Engineer: The target is a MIP18 family-like domain-containing protein from Actinomycetota, possibly just one domain of it: MYQSEHVQADPVELPVVPSAQAPTGGDDSHPLVPEIRDRLLDVIDPDLGVNIIDLGFVRKIAVENRTAILTMTLTSAACPLTGVMEDQIRTELVGDIALVDDFRIDWEWTPAWTPAEISPEGREQLRAIGFTI

The starting design is an 83-residue minibinder: MDEVLRKYLKRMRDVVRRTGDLERAKEIEKEMFKYMEEKTAGMPPEERRERFRKYPIEANELIAEGRRRERRRRRRRAKKKSQ

Co-folded model of the target and the binder:
Amino acid sequence: MYQSEHVQADPVELPVVPSAQAPTGGDDSHPLVPEIRDRLLDVIDPDLGVNIIDLGFVRKIAVENRTAILTMTLTSAACPLTGVMEDQIRTELVGDIALVDDFRIDWEWTPAWTPAEISPEGREQLRAIGFTI
Amino acid sequence: MDEVLRKYLKRMRDVVRRTGDLERAKEIEKEMFKYMEEKTAGMPPEERRERFRKYPIEANELIAEGRRRERRRRRRRAKKKSQ
């Protein structure tokens, strides 16, 4: 006869497991972080023509288990472009001369992106095409 | 204006593909952006964006190409050195 009383797995440290062992922010001091950031300079927003680092879309870069973990945001107008951007990031990080085995984007919509997050280099390029910033 | 911008892109392309001098290509790119900002100052912003945004896109793609070429060259040198 089967036992339904033992259906309770032993008490996994549930909050610990989901919260301590859930996907964390990774190691943001990992030696690959600067190299990942450098690769992302080659990911060009197809609408604005500026790389995603200079636009301030990448808030944090970390690594866990050969996976890049990118904390990112976008302008509200850019939300429909997430798939294109993911493909470009895949090309730069996992494609030719791969730096990592995979990546994950943790989208952070709060706080909302603002133009203050654009780098001086990004502002120069956006001014060239008519933005007042 | 378009003729001048195409010349900037041609110069960048030549530098990236013939010499690999990425720092020179970045200098040319900054000159192009400065030229664009100065020459379009009197143009309505939306018109500037619609007419000219393709040039920064292409310029930044050339920089990215140059960086990829440099990575491949370093990889080949590292393999050759390890033999």

Analyst: Every structure and binding outcome here comes from computation, with nothing measured.

Engineer: Take binder mutations N to M at position 60 and E to F at 61. Is predicted affinity lower than for the starting design?

Analyst: Yes, far lower. N60, in the binder's third helix, hydrogen-bonds to target Q125 and the backbone of target G49. Methionine touches both but forms neither bond. F61's added contact with target I44 and P46 apparently cannot compensate.

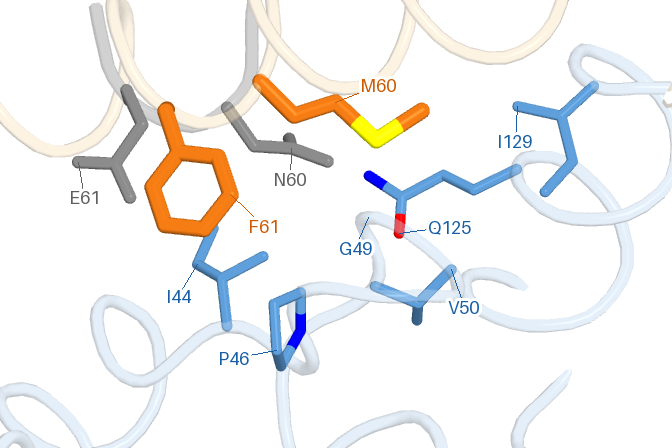
N to M at 60 and E to F at 61 near target I44, P46, G49 and Q125, with old side chains gray, new ones orange and target residues blue. Here and below, any dashes link polar atoms that lie close in one sampled model; only those that persist from model to model count as bonds in the text.

Engineer: Tag I to V at 57 with N to Q at 60: better, worse or tie?

Analyst: Worse, as predicted. V57 still meets target G49, but Q60 loses both hydrogen bonds despite keeping an amide. Its extra length probably misplaces that group.

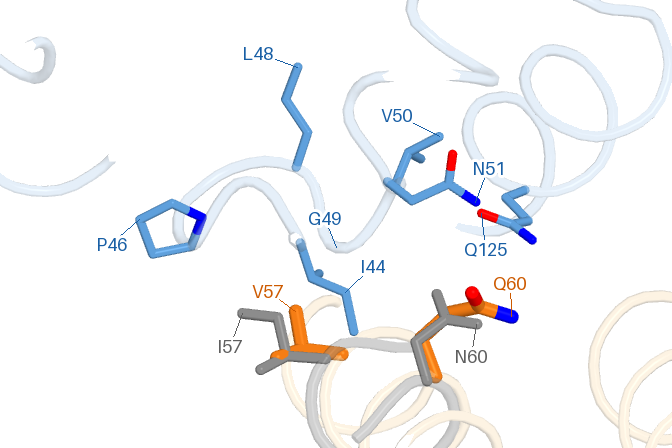
N to Q at 60 and I to V at 57 near target G49 and Q125.

Engineer: What do P to M at 56 and N to W at 60 do to affinity?

Analyst: They lower it greatly in the prediction, and no reliable binding arrangement emerges. P56 originally rests against target I129. Tryptophan may be too bulky for N60's site, but there are no dependable new contacts to judge by.

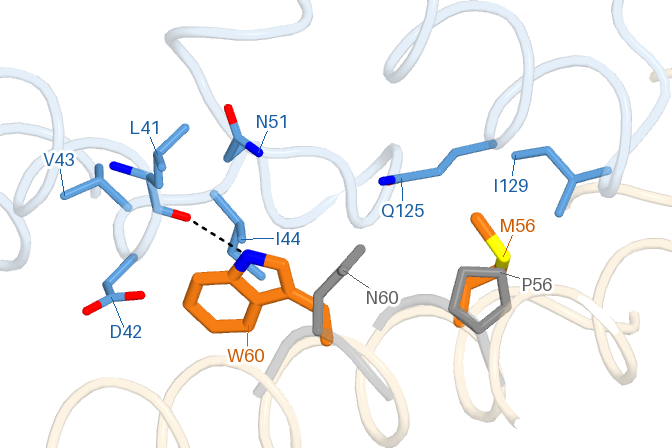
N to W at 60 and P to M at 56 near target I44, Q125 and I129.

Engineer: Does the mutant with E to Y at 37 and R to Q at 71 retain less affinity than the running best?

Analyst: Yes, far less is predicted, and its placement is uncertain. Binder E37 forms a salt bridge with target R127, and binder R71 with target D42 and E92. Neutral replacements cannot keep those charge pairs, though either mutation could be responsible.

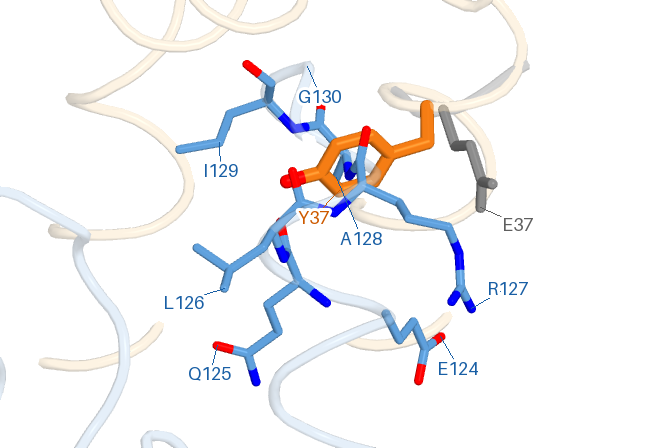
E to Y at 37 near target R127, with the mutant laid onto the earlier design's pose.

Engineer: How would you tag K to N at 30 with M to W at 36?

Analyst: Predicted worse. In the binder's second helix, N30 gives up lysine's salt bridge to target E124, while W36 extends methionine's contact with target A128 to I129. The lost charge or the added bulk might be the cost.

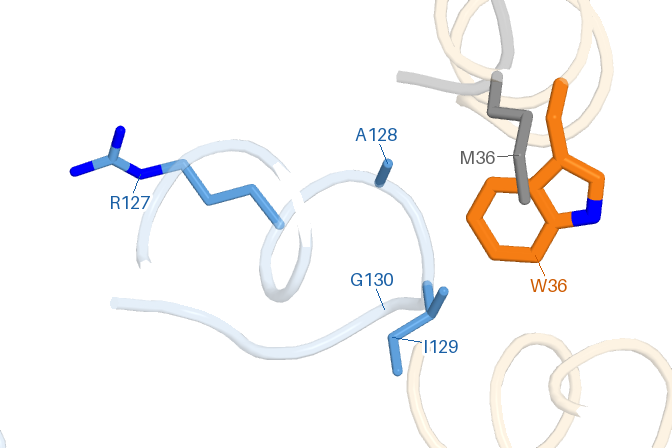
M to W at 36 near target A128 and I129.

Engineer: Tell me what N to G at 60 and E to K at 61 do.

Analyst: They lower predicted affinity. K61 gains a hydrogen bond to the backbone of target P46, but G60 only grazes target G49 and Q125. Glycine lacks asparagine's hydrogen-bonding side chain and may also loosen the helix.

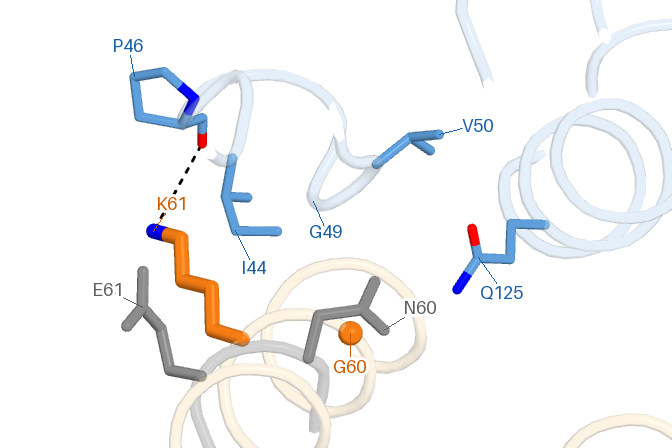
N to G at 60 and E to K at 61 near target P46, G49 and Q125.

Engineer: Is affinity lower with F to L at 52 and R to A at 75?

Analyst: No, it is predicted higher, making this the running best. Binder L52 settles against target I129, which phenylalanine only brushed. A75 loses the salt bridge to target D96 but still touches target I97. A closer hydrophobic fit may explain the gain, though neither mutation is isolated.

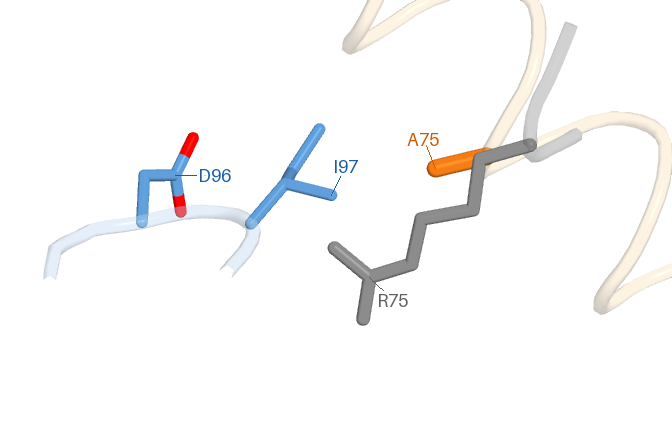
R to A at 75 near target D96 and I97.

Engineer: On that new background, tag E to D at 61 with A to M at 64.

Analyst: Far worse in the model. The shorter D61 loses a faint contact with target I44, while M64 reaches target I44 as well as D42. Binder L52 leaves target I129, and binder R53 loses a salt bridge with target D47. Bulk at 64 may shift the helix.

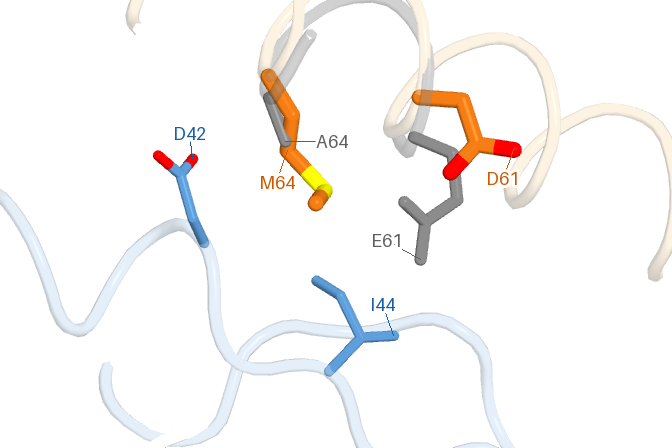
A to M at 64 and E to D at 61 near target D42 and I44.

Engineer: What happens with F to L at 33 and A to G at 75?

Analyst: Predicted affinity falls. Binder L33 keeps phenylalanine's contacts with target Q125 and A128 and adds E124. However, G75 loses target I97, and binder L52 loses target I129. Glycine, with no methyl group and poor helix propensity, is the likelier cause.

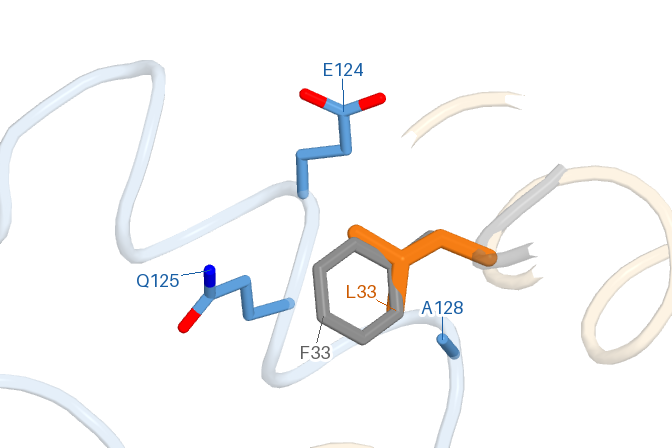
F to L at 33 near target E124, Q125 and A128.

Engineer: Do L to R at 9 and M to F at 36 leave less affinity than the running best?

Analyst: No, about the same is predicted. Position 9, in the binder's first helix, makes no lasting target contact either way. F36 adds target I129 to its A128 contact, while binder K30 loses its salt bridge with target E124. These may offset each other.

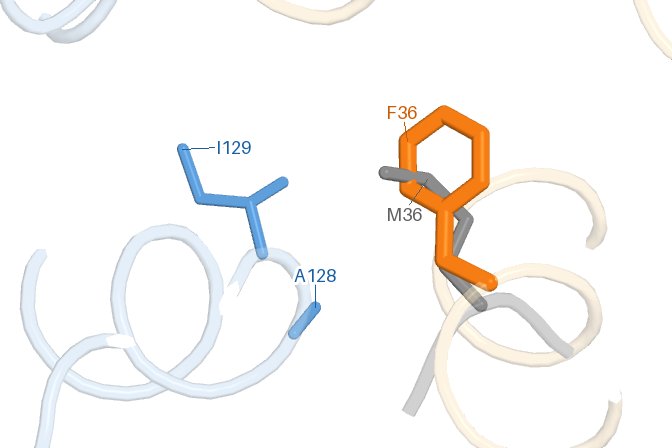
M to F at 36 near target A128 and I129.

Engineer: Better, worse or tie for L to R at 52 with N to F at 60?

Analyst: Predicted far worse, with no trustworthy docking. Arginine puts a charge where leucine met hydrophobic target I129, and phenylalanine cannot supply N60's hydrogen bonds. Either could be disruptive.

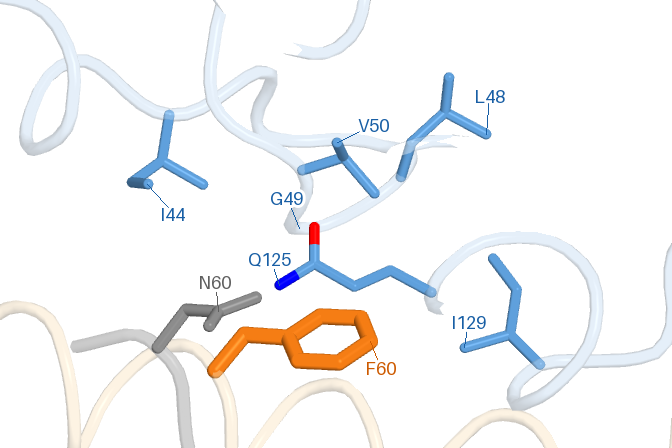
N to F at 60 near target I44, G49 and Q125.

Engineer: What do R to F at 49 and I to V at 57 do?

Analyst: They leave predicted affinity about unchanged. Binder F49 loses arginine's contacts with target G130, including a hydrogen bond, but keeps target F131 and adds packing on target L48 and I129. Its backbone bond to I129 survives, needing no particular side chain. V57 still touches target G49.

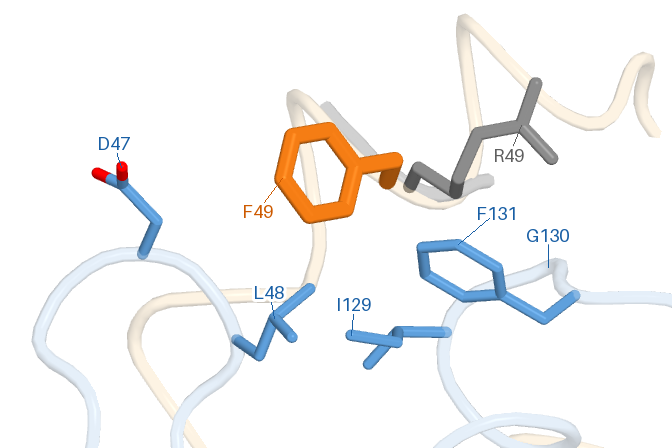
R to F at 49 near target L48, I129, G130 and F131.

Engineer: Does R to Q at 49 with N to F at 60 retain less affinity?

Analyst: Yes, far less, by prediction. Binder Q49 keeps the backbone bond to target I129 but loses target G130. F60 lies against target L41, D42, I44 and N51, abandoning G49 and Q125. Losing N60's hydrogen bonds again looks costly.

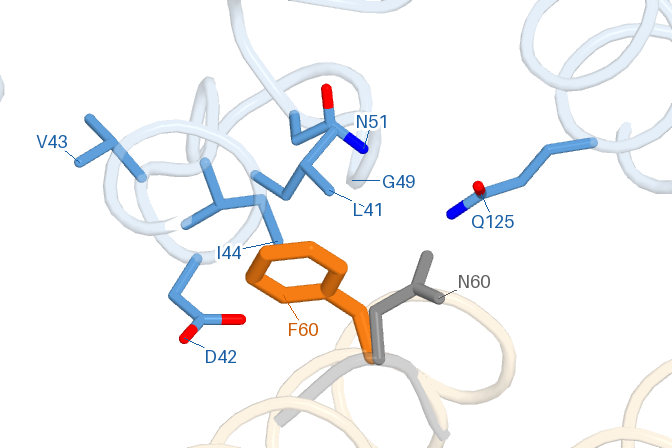
N to F at 60 near target L41, D42, I44 and N51.

Engineer: Tag K to E at 30 with R to K at 67.

Analyst: Far worse, as modelled. Binder E30 loses the salt bridge to target E124 and now shares its charge. Binder R67 engages target D38, L41 and D42, whereas lysine keeps only D42. Arginine's broad guanidinium group probably spans the two aspartates better.

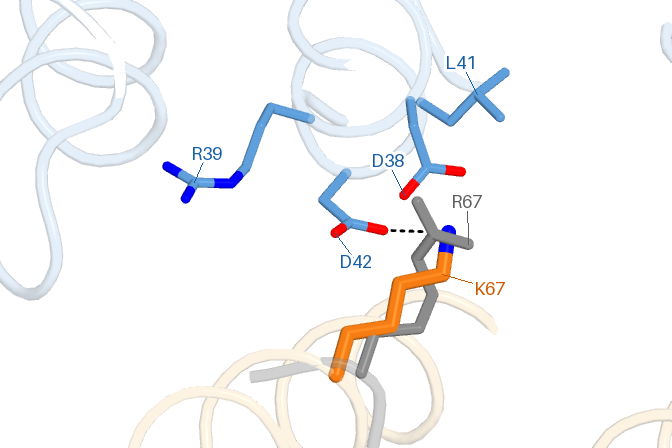
R to K at 67 near target D38, L41 and D42.

Engineer: And the effect of L to M at 52 with A to R at 64?

Analyst: A large drop in predicted affinity. M52 only skims target I129, where leucine sat closely. R64 adds a hydrogen bond to the backbone of target D42, but binder R67 loses its bonds to target D38. As with methionine, a long side chain at 64 may crowd its neighbours.

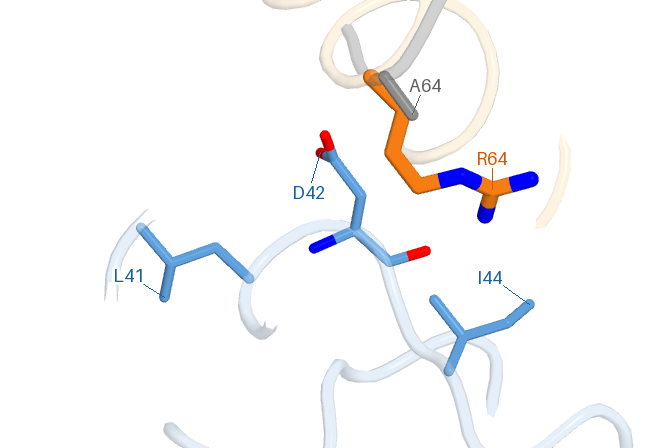
A to R at 64 near target L41, D42 and I44.

Engineer: Is affinity lower with T to S at 40 and P to L at 56?

Analyst: No, the prediction is higher, and both mutations carry forward. Binder position 40 only brushes target A128 either way. L56 keeps proline's contact with target I129 and adds target G49 and Q125. Leucine also suits a helix better, so it plausibly drives the gain, though it is not tested alone.

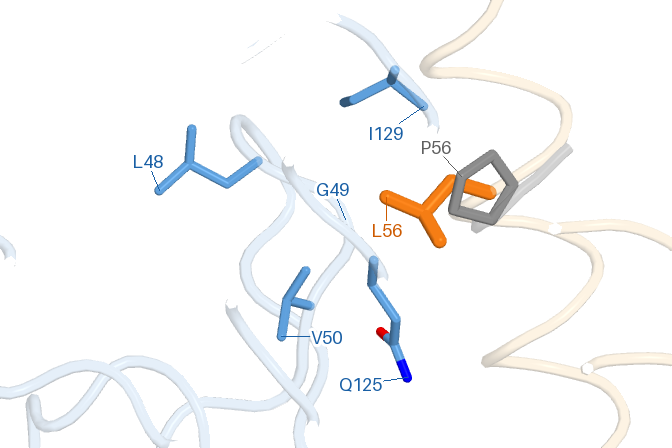
P to L at 56 near target G49, Q125 and I129.

Engineer: From there, tag F to L at 33 with I to L at 57.

Analyst: Predicted better, so both stay. Here binder F33 touches only target Q125, while L33 also reaches E124 and A128. Binder E29 gains a hydrogen bond to target Q125, and L57 keeps isoleucine's contact with target G49. The earlier loss with L33 may therefore reflect G75 or the different background.

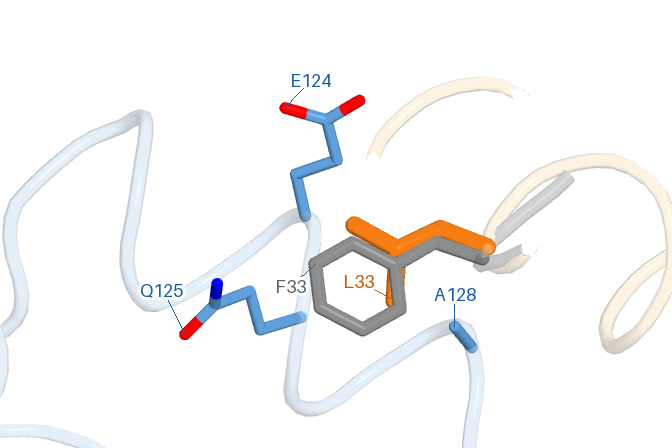
F to L at 33 near target E124, Q125 and A128.

Engineer: Which design is best overall?

Analyst: That one, with leucine at 33, 52, 56 and 57, serine at 40 and alanine at 75. Its predicted binding is far better than the start's, with a confidently modelled interface: MDEVLRKYLKRMRDVVRRTGDLERAKEIEKEMLKYMEEKSAGMPPEERRERLRKYLLEANELIAEGRRRERRRRARRAKKKSQ

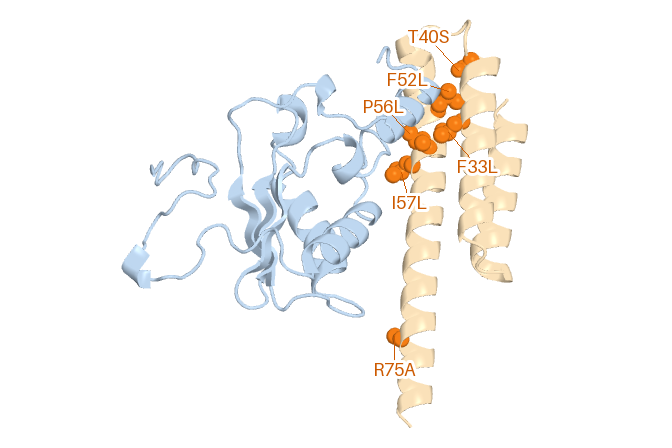
The final complex, with the target pale blue, the binder pale orange and side chains that differ from the start as orange spheres.

Engineer: What does this target want from a binder?

Analyst: The predictions favor leucines at binder positions 33, 52, 56 and 57, covering the target's E124 to I129 helix and its G49 loop. They favor asparagine at 60, linking target G49 and Q125 through hydrogen bonds, and a small alanine at 64. Arginines at 67 and 71 complement target D38, D42 and E92. Position 49 bonds to target I129 through its backbone and appears to accept arginine or phenylalanine.

The predictions argue against replacing N60, enlarging A64, swapping R67 for lysine, putting acid at 30 or charge at 52, and using glycine in the third helix. Mutations always come in pairs here, so these individual preferences remain inferences.